# Minibinder design against 4a-hydroxytetrahydrobiopterin dehydratase

A histidine at the very end of the chain is the only loop residue in an otherwise helical site on the target, 4a-hydroxytetrahydrobiopterin dehydratase from Trypanosomatidae. A 64-residue minibinder was modelled against this site. All structures and outcomes here came from prediction, and none from the bench.

Target sequence: MRRTAPLCAPKALSAPAVTQALQSLPGWRVNGNNQNAIERDYVFADFTEAMRYMNMVAPVCEKMQHHPCWSNIYNRLHVQLTTHDAGNKVTQADVDLAKAMNAAHEAMRRH

Starting binder: QSIEDVFYLDVERNGKEYIILIIYTDNGSYFPFVYDLDGNFLGGETYYDDDSEEVAKKLVEKLQ

In silico complex, binder last:
């Protein structure tokens, strides 16, 4: 029996493709599980600034239909990006969201 | 769609400042996200015009 790929499943990036993408994503790294996720840690001045950042990112996630796994403790935010429908692997959607998250962080920092 | 480029700019209108995050996609479209300085999202729409800075300024005016 021939199995067809799921029609809505996103495509996992190869290891070299993830490594290439990280060259243009300052602060992001592979989480050490053979490309299961990319991750970044943020430190803000306080909880209000961490919330301000997350609120700036939220509408981007909704527009992209892609959402982070993240945790916040006071002024610290840990972000992991992975695609569950790709077998918990990094896809272009994760890279794209990381790009947007970096830009939002830079825009926020200027104010 | 994949993101081709992302950038930001500041817009001032009526003594208030706004942050605009603009996301370009590889199909020639872009989406400006408009925020106040407290980080509240005020609006955004998809556009296909090349002049994203001018569109962002008009969008801020519309949100007034």
């Amino acid at each position: 029996m021939r199995r067809t790929a799921p029609l809505c499943a996103p495509k996992a990036l190869s290891a070299p493709a993830v490594t290439q993408a990280l060259q243009s994503l300052p602060g992001w790294r592979v989480n050490g599980n053979n490309q299961n996720a990319i991750e970044r840690d943020y430190v803000f001045a306080d909880f209000t600034e961490a919330m301000r950042y997350m609120n700036m990112v939220a509408p981007v996630c909704e527009k992209m239909q892609h959402h982070p796994c993240w945790s916040n403790i006071y002024n610290r935010l840990h972000v992991q990006l992975t695609t569950h429908d790709a077998g918990n692997k990094v896809t272009q959607a994760d890279v794209d969201l990381a790009k947007a998250m970096n830009a939002a962080h830079e825009a926020m920092r200027r104010h | 769609q994949s993101i081709e480029d992302v950038f930001y700019l500041d817009v001032e209108r009526n003594g208030k400042e706004y942050i605009i995050l603009i996301i370009y996609t590889d199909n020639g479209s872009y989406f400006p996200f408009v925020y106040d300085l407290d980080g509240n999202f005020l609006g955004g729409e998809t556009y296909y015009d090349d002049d994203s800075e001018e569109v962002a300024k008009k969008l801020v005016e519309k949100l007034q």

The binder faced the helices with three strands and nearby loops. Each step mutated the best binder so far, called the parent, and was compared with it.

Step 1. F33Q+D38Q came out far behind in the prediction. The binder's Phe33, on the third strand, had rested against target Pro59, Val60 and Lys63, while its loop residue Asp38 only grazed target Arg52. The mutant could not be placed reliably. Losing the ring was the likelier cause, though neither mutation was tested alone.

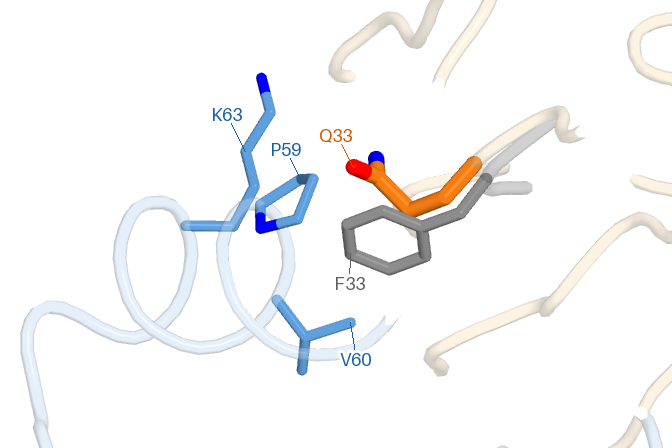
F33Q beside target Pro59, Val60 and Lys63, with the old side chain gray, the new one orange and target residues blue. The close-ups each come from a single predicted structure, whose polar contacts are dashed; a bond that most other predictions lack is treated as absent in the text.

Step 2. F31Q+F33S was strongly disfavored by the calculation. On the third strand, Gln31 lay against target Lys63 as Phe31 had. Ser33 hydrogen-bonded to that lysine but no longer reached target Pro59 or Val60. The polar contact apparently could not replace the nonpolar cover.

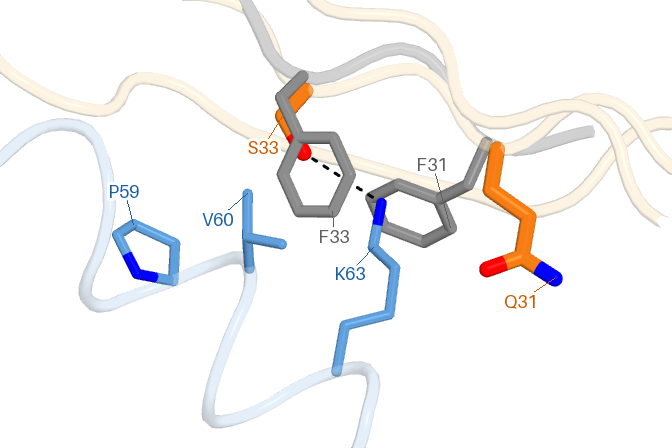
F33S and F31Q near target Pro59, Val60 and Lys63.

Step 3. For Y8N+F33V, the predicted effect was negative. Tyr8, on the binder's first strand, had spanned target Glu106, Ala107 and Arg110; the shorter Asn8 touched Ala107 and hydrogen-bonded to Arg110. Val33 retained only target Pro59, so both positions covered less surface.

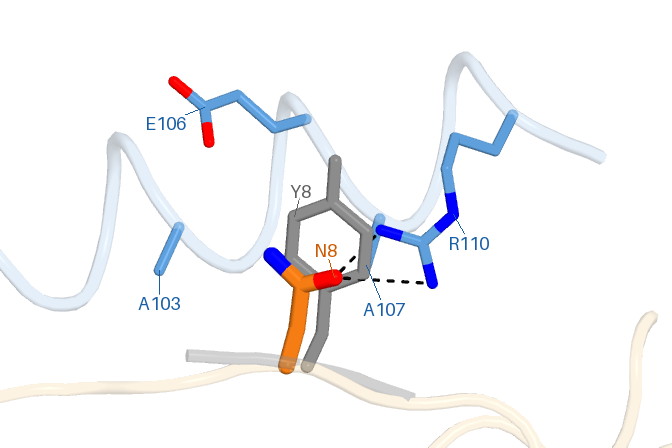
Y8N with target Ala103, Glu106, Ala107 and Arg110.

Step 4. I23L left the prediction about level, and the parent stayed. Ile23, on the second strand, had just brushed target Val60 and Ala100. Leucine settled against Met64 and Ala100, but binder Ile3 lost its own contact with Met64, perhaps making an even trade.

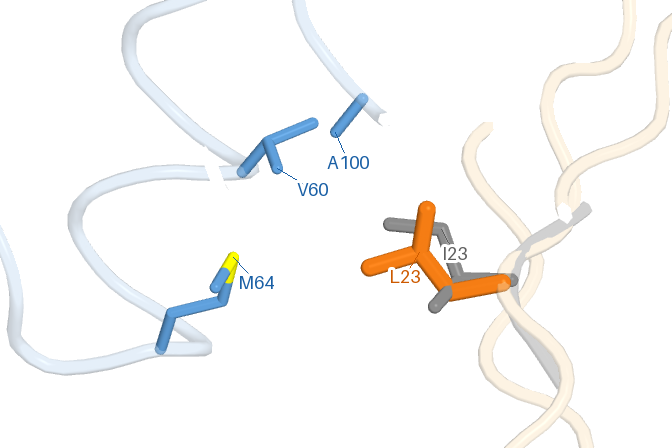
I23L among target Val60, Met64 and Ala100.

Step 5. The calculation heavily disfavored D10E+F31R. On the first strand, Glu10 kept Asp10's salt bridge to target Arg110 but lost its hydrogen bond and packing with His111. Arg31 hardly met target Lys63, and binder Thr46 lost its hydrogen bond to that lysine. Repulsion between the two positive side chains may have contributed.

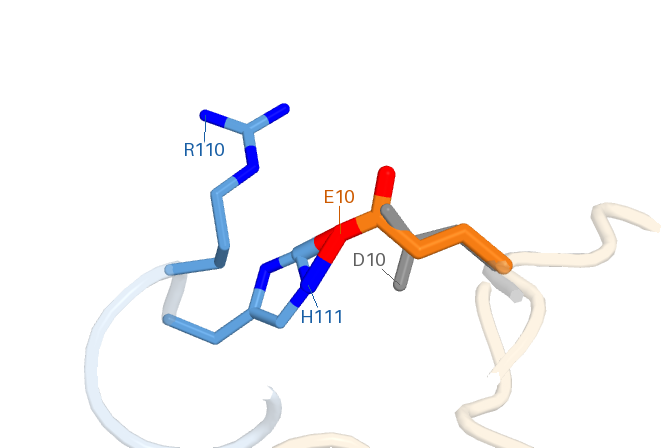
D10E next to target Arg110 and His111.

Step 6. L21V+I23K fell far behind in the prediction. Leu21, on the second strand, had covered target Ala103 and Ala104, and no dependable complex emerged for the mutant. Shortening the leucine or putting a charge near target Val60 and Ala100 could each have spoiled this nonpolar patch.

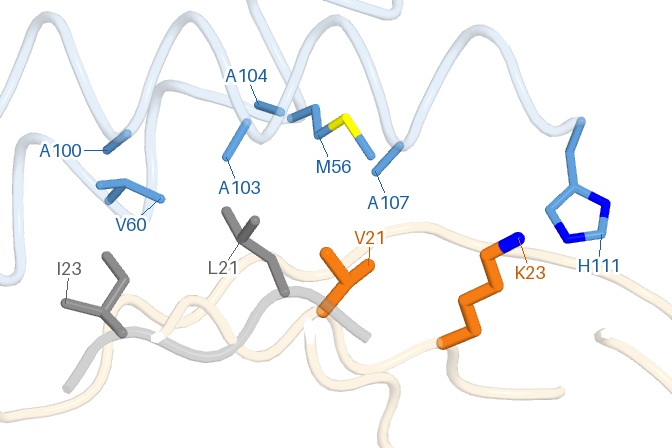
L21V and I23K facing target residues including Val60, Ala100, Ala103 and Ala104.

Step 7. F33V alone had a large negative predicted effect. Valine again held target Pro59 while giving up Val60 and Lys63, although binder Ile23 picked up Val60. Being hydrophobic was apparently insufficient without the ring's reach. The milder loss in step 3 hinted that Y8N had softened the damage.

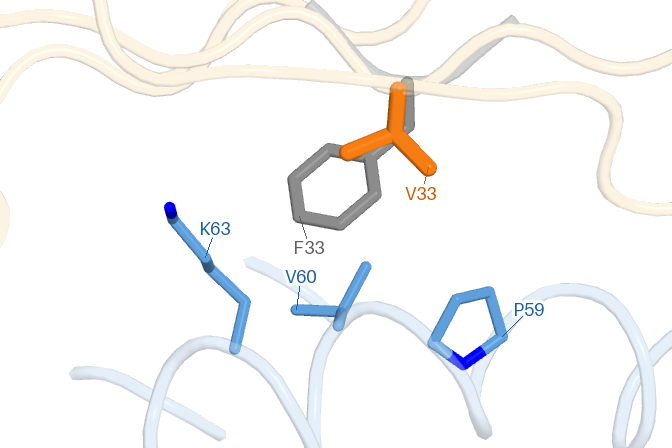
F33V against target Pro59, Val60 and Lys63.

Step 8. Y8F was disfavored by the calculation. The ring still lay on target Glu106, Ala107 and Arg110, but binder Asp10 lost its salt bridge to Arg110. The tyrosine hydroxyl may have suited these charged surroundings better than a bare ring.

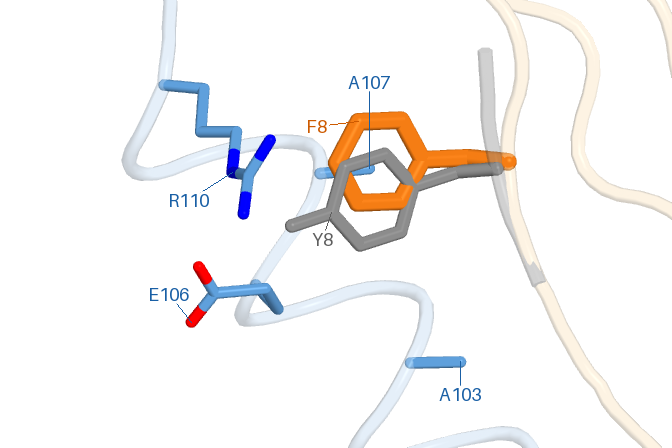
Y8F alongside target Ala103, Glu106, Ala107 and Arg110.

Step 9. F31D came out ahead in the prediction and became the parent. Phenylalanine had merely leaned on target Lys63, whereas aspartate kept that contact and added a salt bridge. Matching the lysine's charge seemingly outweighed the loss of binder Asp10's hydrogen bond to target His111.

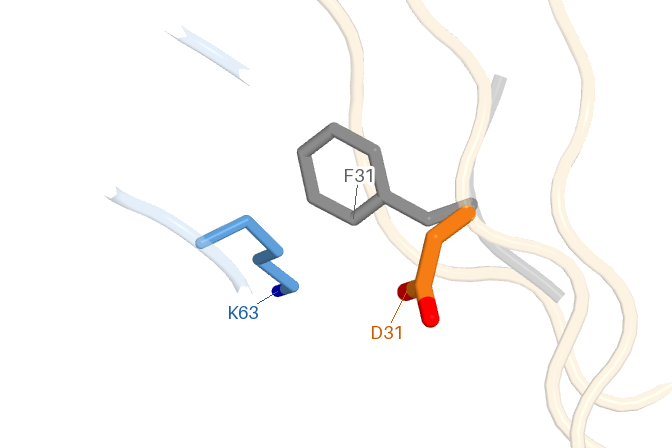
F31D beside target Lys63.

Step 10. With I3P+Y35R, the predicted effect was sharply negative. The backbone of Ile3, in the binder's opening loop, had hydrogen-bonded to target Asp96 and Lys99. Tyr35, on the third strand, had covered target Met56 and Pro59 and bonded to the Met56 backbone. The mutant's position was too uncertain to read. Proline lacks a backbone NH and arginine brings charge to a nonpolar surface, so either could have been responsible.

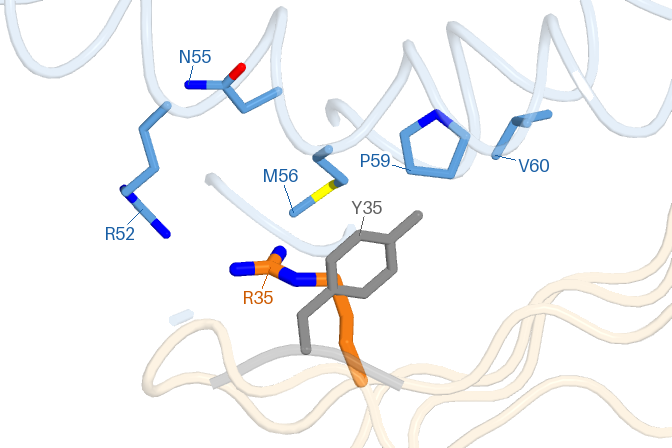
Y35R near target Arg52, Asn55, Met56, Pro59 and Val60.

Step 11. The calculation favored I3V+V6A, and both were carried forward. Val3 kept the backbone bonds and exchanged packing on target Met64 for Lys99, still touching Asp96. On the first strand, Ala6 retained target Lys99 but released Ala103. Binder Ser2 reached target Gln92, and binder Tyr8 and Asp10 gained contacts with target His111. Together, the smaller side chains may have let the strand seat better.

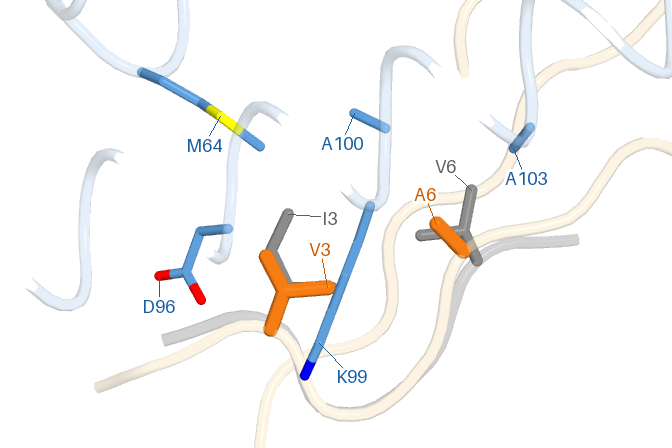
I3V and V6A with target Met64, Asp96, Lys99, Ala100 and Ala103.

Step 12. V3Y+Y8W landed far behind in the prediction. Tyr3 reached target Met64 but lost both packing and the backbone bond with Lys99. Trp8 kept Tyr8's helix contacts but missed target His111, and binder Ser2 left target Gln92. The added bulk may have shifted the strand.

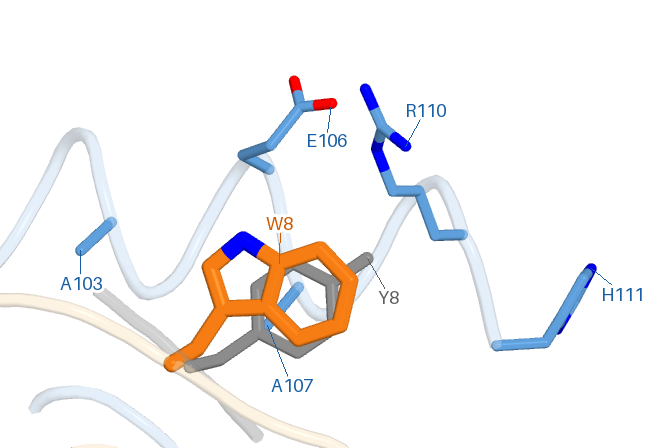
Y8W by target Ala103, Glu106, Ala107, Arg110 and His111.

Step 13. I23W+D31V was strongly disfavored by the calculation. Trp23 lay against target Lys63 and Met64 instead of Ala100, suggesting it was too large for the old spot. Val31 touched Lys63 but could not form a salt bridge, and binder Thr46 lost its bond to the same lysine.

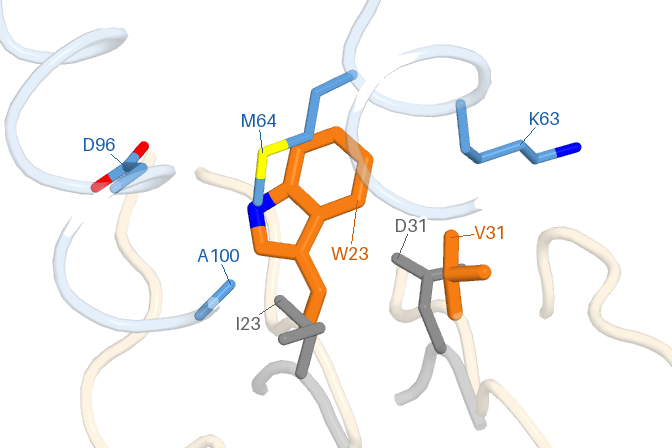
I23W and D31V around target Lys63, Met64, Asp96 and Ala100.

Step 14. S2R+D10S made little predicted difference and was not kept. Arg2 touched target Gln92 as serine had, while Ser10 gave up the hydrogen bond to target His111. Binder Tyr35 regained target Pro59, lost in step 11. The histidine bond appeared dispensable, at least in this combination.

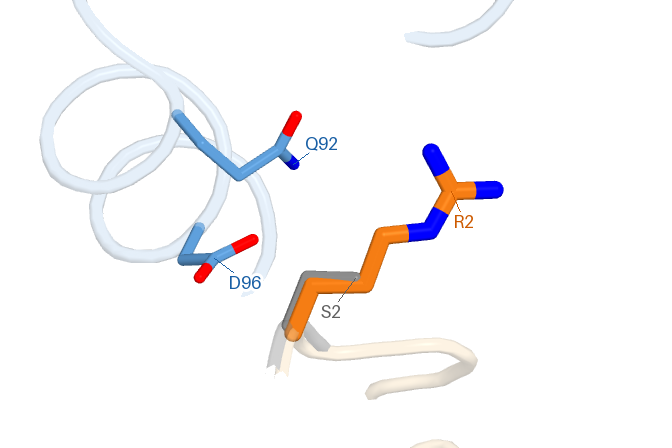
S2R near target Gln92 and Asp96.

Step 15. The predicted effect of A6F was large and negative. Phenylalanine added target Ala100 and Ala103 to alanine's contact with Lys99. However, binder Val3 lost its backbone bond and packing with Lys99, and binder Ser2 lost target Gln92. The ring probably wedged the neighboring loop away from the helix.

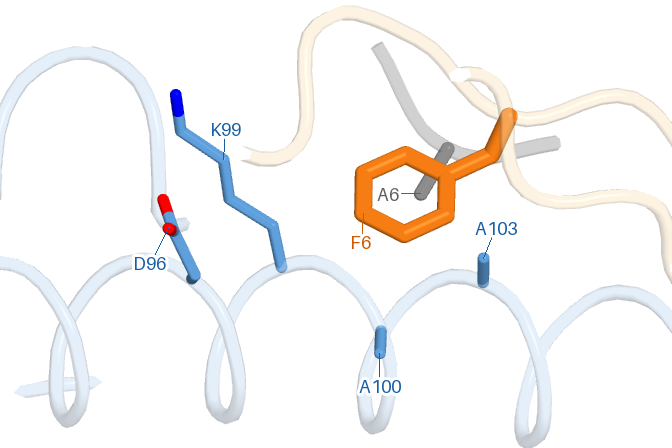
A6F against target Asp96, Lys99, Ala100 and Ala103.

Step 16. A6E+L21I came out far behind in the prediction. Glu6 touched target Ala103 and left Lys99, forming no salt bridge. Ile21 moved from target Ala103 and Ala104 to Ala104 and Ala107, and binder Tyr8 lost target His111. A charge beside alanine or the altered branching could each have hurt the fit.

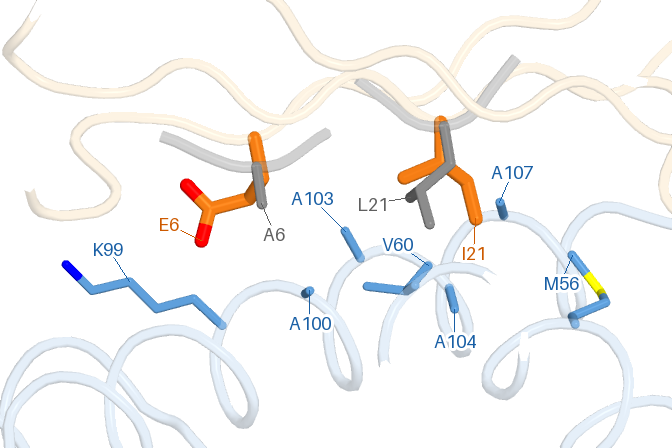
L21I and A6E facing target residues including Lys99, Ala103, Ala104 and Ala107.

Step 17. For Y8H+I23L the predicted effect was positive, and both were kept. His8 touched only target Ala107, dropping Glu106, Arg110 and His111, while Leu23 rested on target Ala100 as isoleucine had. These contacts did not explain the gain. I23L had been neutral on an earlier parent, which hinted at the histidine without isolating it.

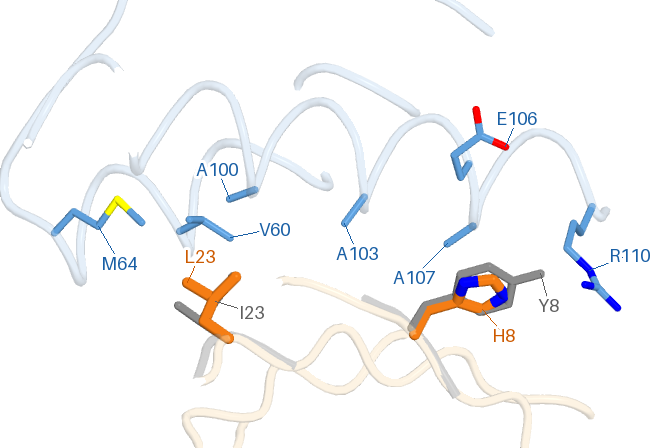
Y8H and I23L with target residues including Ala100, Ala107 and Arg110.

The best design overall carried I3V+V6A+Y8H+I23L+F31D. It came out far ahead of the start in the prediction, with a confidently modelled interface.

Final binder: QSVEDAFHLDVERNGKEYIILILYTDNGSYDPFVYDLDGNFLGGETYYDDDSEEVAKKLVEKLQ

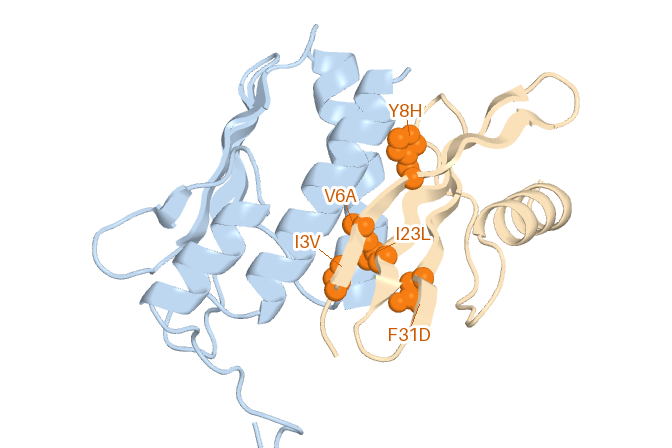
The final complex, with the target pale blue, the binder pale orange and side chains that differ from the start as orange spheres.

For this target, the predictions favored a two-part approach to Lys63: binder Phe33 spanning it along with Pro59 and Val60, and binder Asp31 pairing with its charge. These had the clearest single-mutation support. They also favored a small residue at binder position 6, with a modest one at 3 whose backbone could bond to target Asp96 and Lys99. Leucines at binder positions 21 and 23 covered target Ala100, Ala103 and Ala104, and binder Tyr35 held Met56, though the evidence for 21 and 35 came only from paired mutations. At binder position 8, a ring with a polar group, and smaller than tryptophan, appeared to suit.

The calculations argued against smaller residues at 33, phenylalanine at 6 or 8 and, less certainly, bulk at 3 or 23, proline at 3, positive charge at 31 and charges on the nonpolar patches. Extra contact was no guarantee of a predicted gain, particularly when it cost a backbone hydrogen bond.